A binder for this site on deoxyribose-phosphate aldolase from Corynebacterium has to cover a largely helical surface on which leucine, methionine and alanine side chains lie close to arginines and glutamates. The chemical problem is to bury the nonpolar patches while accommodating the charged and polar groups beside them. All structures and outcomes described here come from computational prediction, and none has been measured in an experiment.

Target sequence: MVLTPTRVDIPAALAQARSTGEKVVLPAGWVQPTEGLYDGATVIAAVAYPTGTSHSLIKATEARFAVQCGASEILLALDASATEENALIADIMAVREAVSEQVPVWLHEGFAGQVPQHVQDLTGARVLHVAGVGGLL

Starting minibinder, 84 residues: DRDERRRARRRRRALRKIVKEAVRKKDSKLLKSWLITFEFLREWAKEELREARRSGRSSEAARSERRKIRFYEELIRLIRKGLA

This is the structural model for those sequences.
Amino acid sequence: MVLTPTRVDIPAALAQARSTGEKVVLPAGWVQPTEGLYDGATVIAAVAYPTGTSHSLIKATEARFAVQCGASEILLALDASATEENALIADIMAVREAVSEQVPVWLHEGFAGQVPQHVQDLTGARVLHVAGVGGLL
Amino acid sequence: DRDERRRARRRRRALRKIVKEAVRKKDSKLLKSWLITFEFLREWAKEELREARRSGRSSEAARSERRKIRFYEELIRLIRKGLA
């Protein structure tokens, strides 16, 4: 299970995550300001959240920077209007290439519909169901 | 580590196939979008290679970045040929 705190609740969510082994999902833009607070808690950075409409270059850059600032995993929002499978794969692969192989890349199904299993298998990314990140539905 | 390299090679083979298919289909919008992204990734990998050499990171880190650079350059060549 993952925790999706609002900005003011981040310290409490990190304490809970350390205690329970749950992970904390933050909007990627909140990772740098909270760098140094994690103390062993796993932080997932939500990239391109909520619309997934940024260019794959921007997604890759956002993911890389979030990891540089202490995020351990990535949750990628996908563009619900992008129906071409090869475009979907390339979008995911841009993020995959931007971060170390040790960094899990999750897919936010809620904004792109259900990602086909063969795309998940090919890219190594898996769907993660996450309710509103950072208090945003 | 060995499994990670194997997974990366598999994904990169798949990505190469997807680029070749987009070239065959003459999907210029997609090719132009990918060109931007892969040119950035190439430049980023070059910077990481320079940093790995300066910081004393392992020679495997440098080799990994060189493999990325070669791969991105291959994709860029395919894309440019498809846009020509």

The binder meets the target mainly through its first two helices. Each design is made from, and compared with, the best sequence so far, called the incumbent. Mutations are always in the binder.

Design 1 carries Trp44→Phe in helix 2, where the tryptophan packs against the target's Ala60, Thr61, Arg64 and Ala98. Predicted binding is greatly improved, and this design becomes the incumbent. The phenylalanine keeps those contacts except the one with Ala98. Elsewhere, binder Arg12 now packs on target Glu97, binder Leu15 reaches target Ala90, and binder Lys68 hydrogen-bonds to the Glu97 backbone. The smaller ring may let the helices settle more closely onto the target.

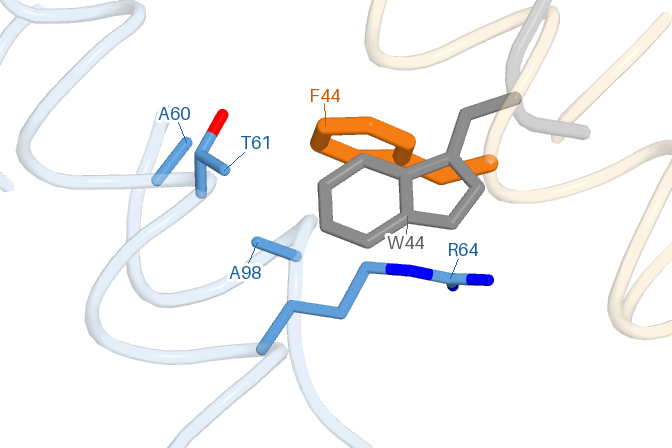
Trp44→Phe beside target Ala60, Thr61, Arg64 and Ala98, with the old side chain in gray, the new one in orange and target residues in blue. These views use one predicted model apiece and draw its polar contacts as dashes; the text follows the consensus of the predictions, so the two can differ.

Design 2 introduces Ser33→Leu in helix 2, replacing a hydroxyl that hydrogen-bonds to the target's loop residue His55. The mutation is predicted to weaken binding sharply. The leucine packs on target Ala90 instead, and contacts shift across the interface, with binder Leu15 losing both Ala90 and Met93. A bulky side chain here probably pushes the binder out of its previous seat.

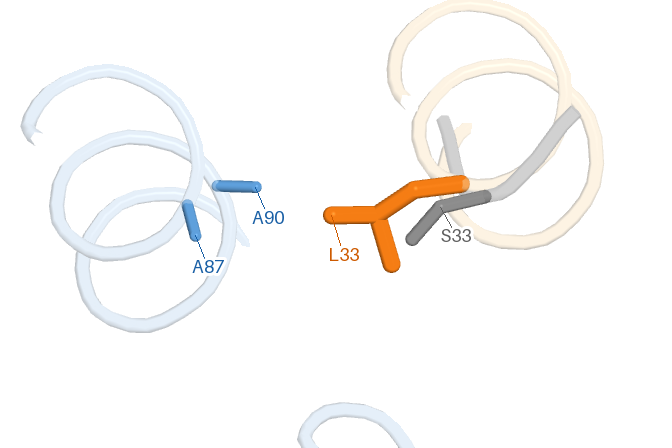
Ser33→Leu near target Ala87 and Ala90, with the old binder superposed on the new pose.

Design 3 combines Ile18→Ser + Ser33→Lys. The isoleucine, in helix 1, rests on target Asn86 and Ile89, while Ser33 bonds to His55. Predicted binding is greatly reduced. No reliable bound arrangement emerges, so the new contacts cannot be described. Lost nonpolar packing at position 18 and added bulk at position 33 are both plausible causes.

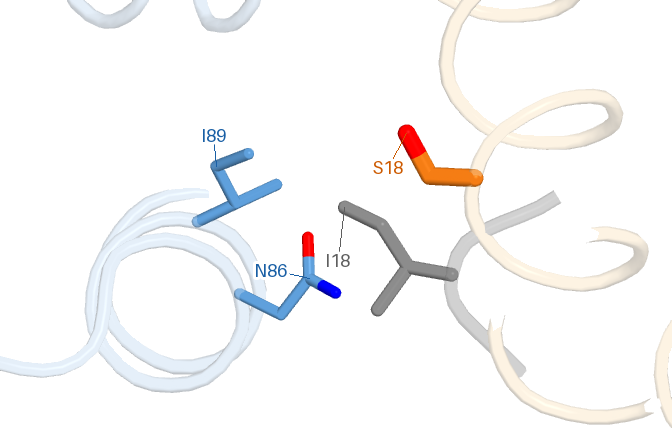
Ile18→Ser with target Asn86 and Ile89.

In design 4, Glu48→Asp shortens a helix 2 side chain that both packs against target Arg64 and forms a salt bridge with it. This is predicted to strengthen binding, and the design takes over as incumbent, retaining Phe44. The aspartate preserves the salt bridge without the packing. Binder Phe44 loses target Ala60, and the bond from binder Lys68 to Glu97 disappears. The contacts do not explain the gain, although a shorter acid may give up less flexibility when it pairs with the arginine.

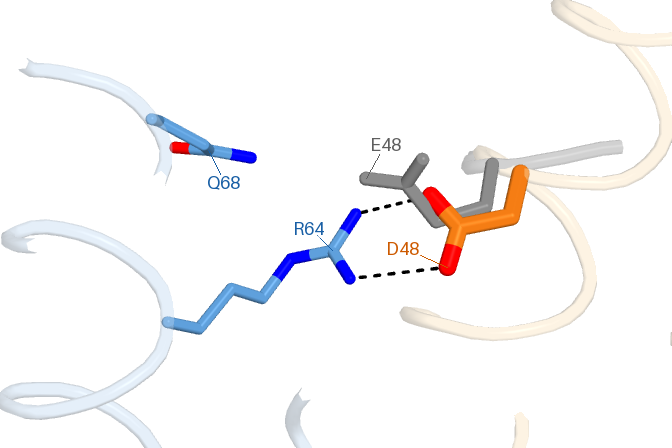
Glu48→Asp with target Arg64 and Gln68.

Design 5 makes two mutations in helix 2, Phe40→Val + Asp48→Tyr. The phenylalanine lies on target Leu57, and the aspartate pairs with Arg64. A large reduction in predicted binding follows. Val40 still touches Leu57, and Tyr48 packs on and hydrogen-bonds to Arg64. The partners are thus the same, but a smaller nonpolar surface covers the leucine and a neutral group replaces a charge. Either difference could be responsible.

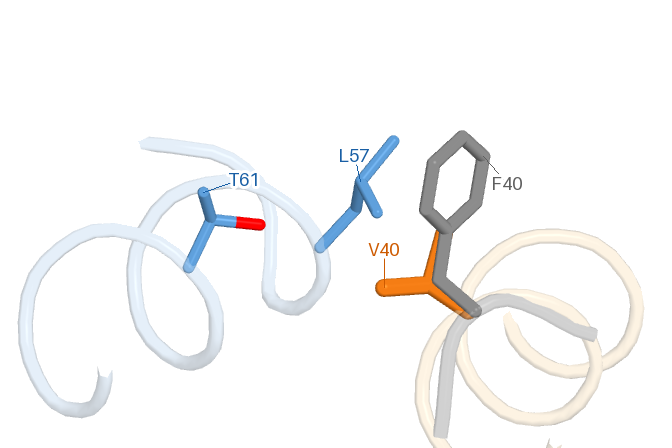
Phe40→Val with target Leu57 and Thr61.

Design 6 tests Arg11→Leu in helix 1. The arginine packs on target Met93, Arg96, Leu122 and Thr123 and forms a salt bridge with Glu101, though it also brings its positive charge close to that of Arg96. Predicted binding is reduced. The leucine keeps Met93, Leu122 and Thr123 but engages neither charged residue, while binder Leu15 loses Ala90 and binder Thr37 stops packing on Leu57. This position seems to benefit from a polar tip as well as a nonpolar stem.

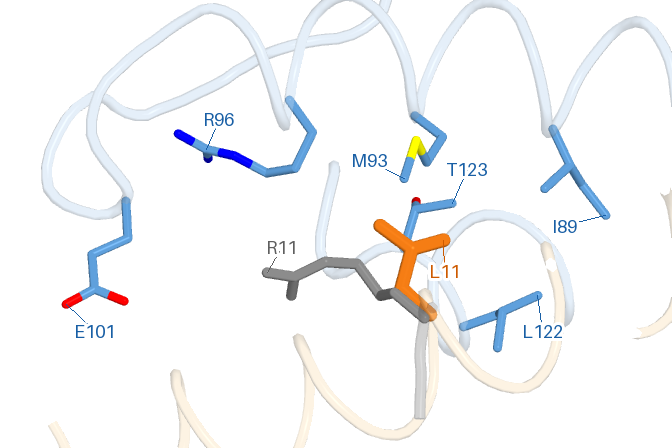
Arg11→Leu among target Ile89, Met93, Arg96, Glu101, Leu122 and Thr123.

With Ser33→Gly, design 7 removes the side chain that hydrogen-bonds to target His55. Predicted binding is essentially unchanged, and the incumbent stays. Glycine makes almost no contact with the histidine. The hydrogen bond therefore appears dispensable, which suggests that the loss in design 2 comes from the bulk of leucine more than from the missing hydroxyl.

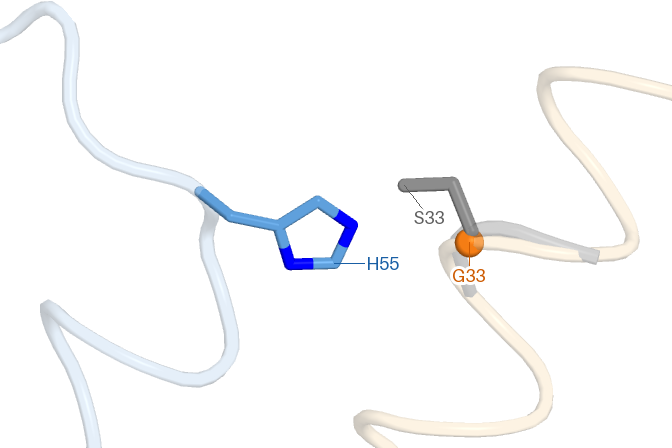
Ser33→Gly beside target His55.

Design 8 carries Ile36→Arg, at a helix 2 position that packs on target Leu57 in the incumbent. The mutation leaves predicted binding about where it was. The arginine only grazes Leu57, so the isoleucine's contact probably contributes little, perhaps because binder Thr37 and Phe40 also cover that leucine.

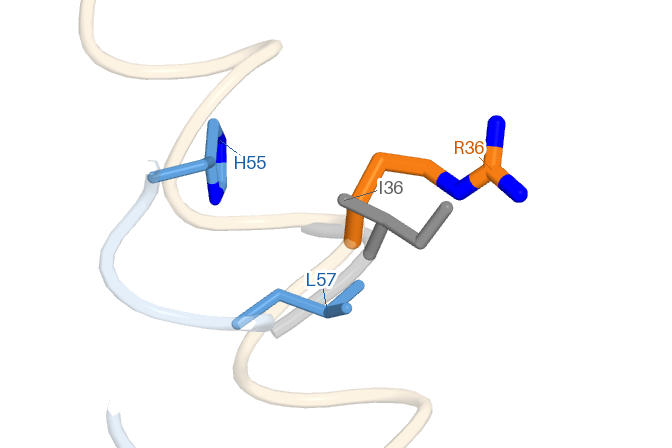
Ile36→Arg near target His55 and Leu57.

Design 9 pairs Leu15→His + Ile36→Leu. Leu15, in helix 1, sits against target Ala90 and Met93, and Ile36 against Leu57. Together the mutations are predicted to weaken binding. The histidine retains Met93 but not Ala90, and Leu36 hardly reaches Leu57. Given the tolerance of position 36 in design 8, the likelier cause is a polar ring on a nonpolar patch, although the histidine is not tested alone.

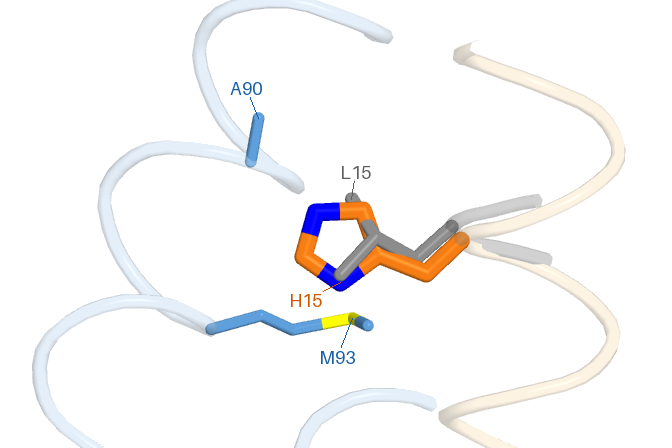
Leu15→His with target Ala90 and Met93.

Design 10 contains Arg12→Ala + Glu47→Phe. In helix 1, Arg12 packs on and forms a salt bridge with target Glu97; in helix 2, Glu47 forms a salt bridge with target Arg64. Predicted binding is reduced. Ala12 has no persistent partner, Phe47 scarcely meets Arg64, and binder Leu15 slips off Ala90. The loss may reflect giving up these charged contacts with nothing in return, but it cannot be assigned to either mutation.

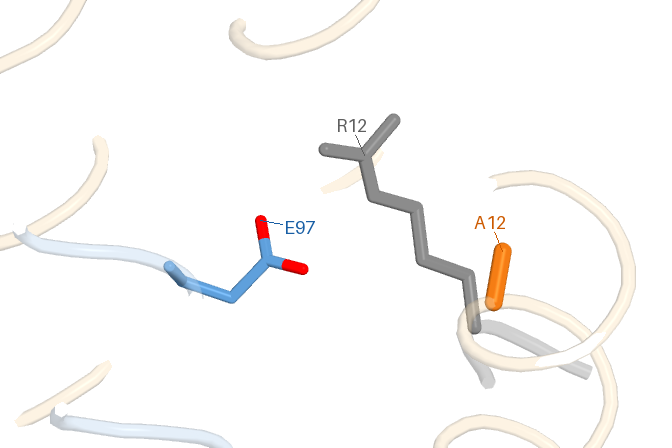
Arg12→Ala opposite target Glu97.

In design 11, Glu47→Lys reverses the charge of that same partner of target Arg64. There is no appreciable change in predicted binding. The lysine makes little contact with the arginine, so the salt bridge from position 47 seems expendable, possibly because binder Asp48 already supplies a countercharge. This casts some suspicion on Arg12→Ala in design 10, though a phenylalanine at position 47 could carry its own cost.

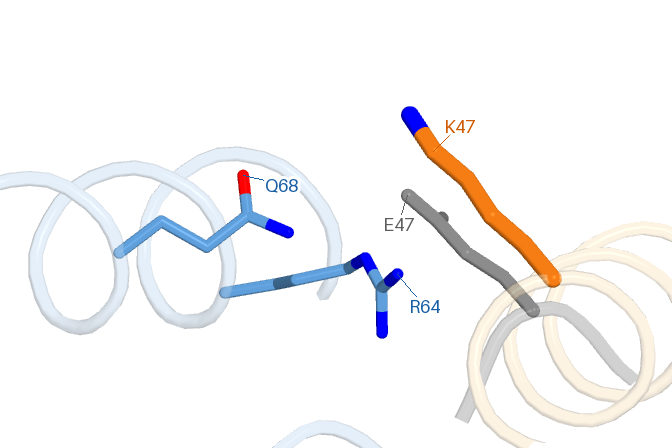
Glu47→Lys with target Arg64 and Gln68.

Design 12 combines Arg11→Tyr + Ser33→Asn. Arg11 spans target Met93, Arg96, Leu122 and Thr123 and pairs with Glu101, while Ser33 bonds to His55. The combination is predicted to weaken binding considerably. The tyrosine packs on Met93, Arg96 and Leu122 but loses Thr123 and the salt bridge, and the asparagine keeps a hydrogen bond to His55. Binder Phe44 gains Ala98 as binder Leu15 loses Ala90. A rigid ring may fit poorly at position 11, or asparagine may already be too large for position 33.

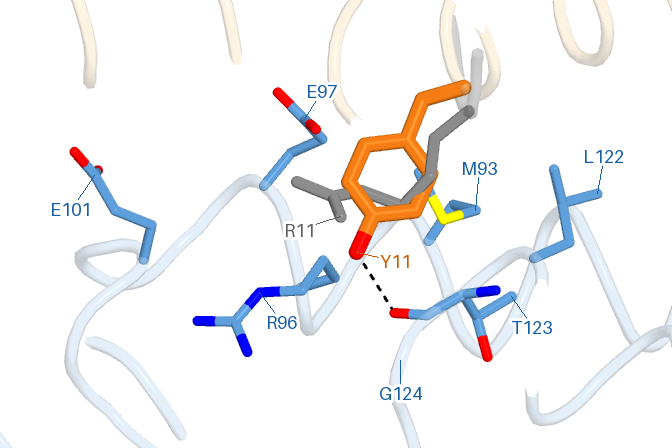
Arg11→Tyr among target Met93, Arg96, Glu97, Glu101, Leu122, Thr123 and Gly124.

Design 13 introduces Arg11→Gln + Thr37→Val. The arginine has the contacts just described, including its close approach to target Arg96. The threonine, in helix 2, packs on target Ser56 and Leu57 and hydrogen-bonds to Ser56 and the Leu57 backbone. Predicted binding is improved, and both mutations join Phe44 and Asp48 in the new incumbent.

Gln11 packs on Met93 and Leu122 and hydrogen-bonds to the backbone of Leu122 and Thr123, while Val37 keeps the threonine's packing without its hydrogen bonds. Binder Phe44 regains Ala98, binder Leu15 loses Ala90, and the salt bridge between binder Arg12 and Glu97 is gone. Glutamine plausibly provides the polar tip that leucine lacks while avoiding repulsion from Arg96, and valine may suit the nonpolar side chain of Leu57. Neither mutation is tested alone, so the gain belongs to the pair.

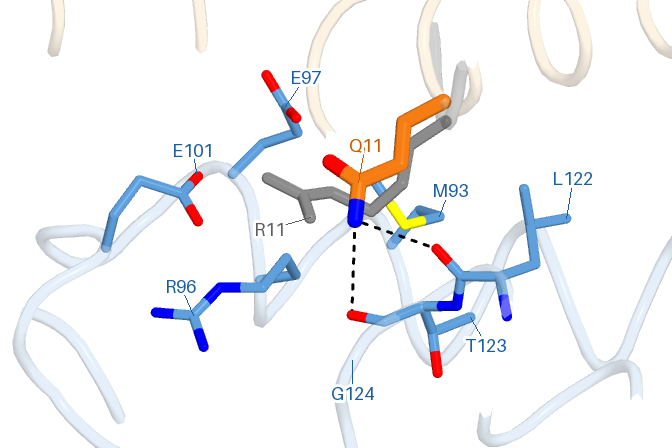
Arg11→Gln among target Met93, Arg96, Glu97, Glu101, Leu122, Thr123 and Gly124.

Design 14 makes Glu4→Gln near the start of helix 1, where the glutamate lies close to the like charge of target Glu101. Predicted binding is effectively the same, and the mutation is not kept. The glutamine only brushes Glu101 and Gln102. Any repulsion at this edge of the site is probably weak and screened by water.

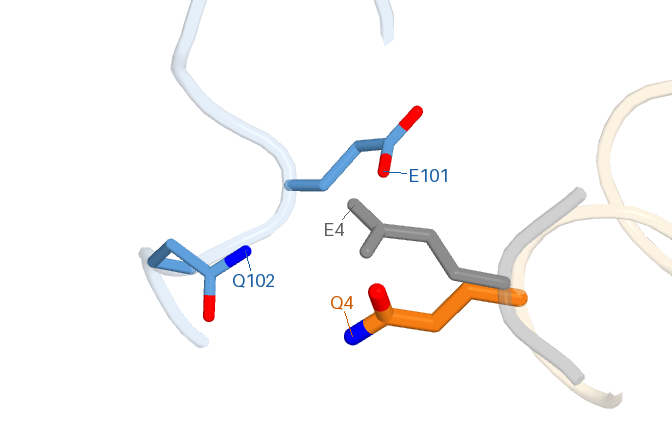
Glu4→Gln near target Glu101 and Gln102.

In design 15, Glu47→Gln neutralizes a side chain that forms a salt bridge with target Arg64. The mutation is predicted neither to strengthen nor to weaken binding noticeably. The glutamine hydrogen-bonds to Arg64 instead. Together with design 11, this suggests that the charge at position 47 matters little.

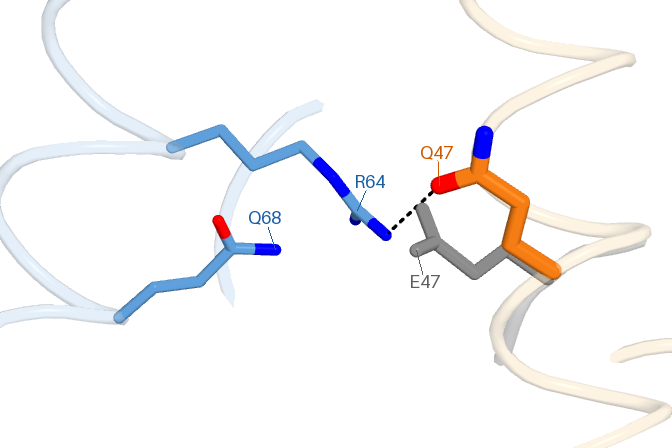
Glu47→Gln with target Arg64 and Gln68.

Design 16 carries Ile18→Leu + Glu21→Gln, both in helix 1. Ile18 packs on target Asn86 and Ile89, and Glu21 hydrogen-bonds to Asn86. Predicted binding is much reduced. Leu18 holds only Ile89, and Gln21 all but leaves Asn86. Binder Val37 gains target Ala94, but Gln11 no longer packs on Leu122, Leu15 loses Met93 and Phe44 loses Ala98. These chemically modest mutations appear to loosen the hold around Asn86 and shift the wider interface, though their separate contributions are unknown.

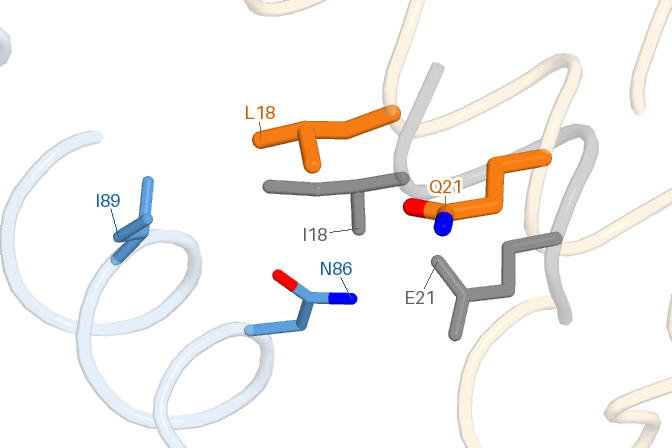
Ile18→Leu + Glu21→Gln with target Asn86 and Ile89.

Design 17 applies Ile36→Ala, trimming a side chain that lies against target Leu57. Predicted binding is about unchanged, so the incumbent is retained. Alanine has only marginal contact with Leu57. Since a small residue and a long charged one are both tolerated, position 36 is probably peripheral.

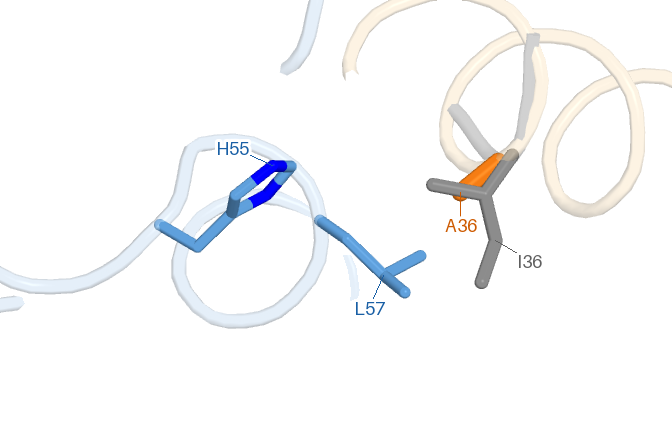
Ile36→Ala near target His55 and Leu57.

The best design overall is design 13, which differs from the start by Arg11→Gln + Thr37→Val + Trp44→Phe + Glu48→Asp. Its predicted binding is greatly improved over that of the starting minibinder, and its interface is modelled with confidence.

Final sequence: DRDERRRARRQRRALRKIVKEAVRKKDSKLLKSWLIVFEFLREFAKEDLREARRSGRSSEAARSERRKIRFYEELIRLIRKGLA

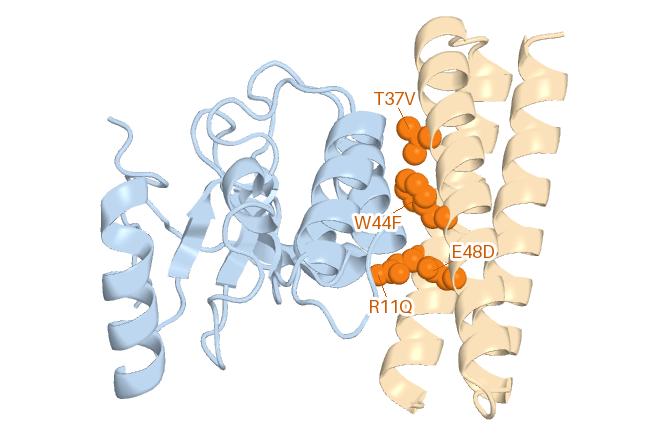
The final complex, with the target in pale blue, the binder in pale orange and the side chains that differ from the start as orange spheres.

For this target, the predictions favor well-fitted nonpolar side chains flanked by a few polar contacts. On binder helix 2, the clearest preferences are phenylalanine over tryptophan at position 44, against target Arg64 and Ala98, and aspartate over glutamate at position 48, paired with Arg64. Position 33 is best kept as small as serine or glycine. Val37 and Phe40 cover target Leu57, although the evidence for each comes from paired mutations.

On helix 1, the predictions favor a flexible polar residue at position 11, with glutamine reaching the backbone of target Leu122 and Thr123 in the best design. Paired mutations also support keeping Leu15 on target Met93, and Ile18 and Glu21 around target Asn86. Binder Trp34, Leu41 and Tyr72 contact the target too but are untested. Positions 4, 36 and 47 offer little gain from the single mutations tried. The changes to avoid are bulk at position 33, a purely nonpolar residue at position 11 and, less certainly, the loss of Arg12 or of the packing at positions 15, 18 and 40.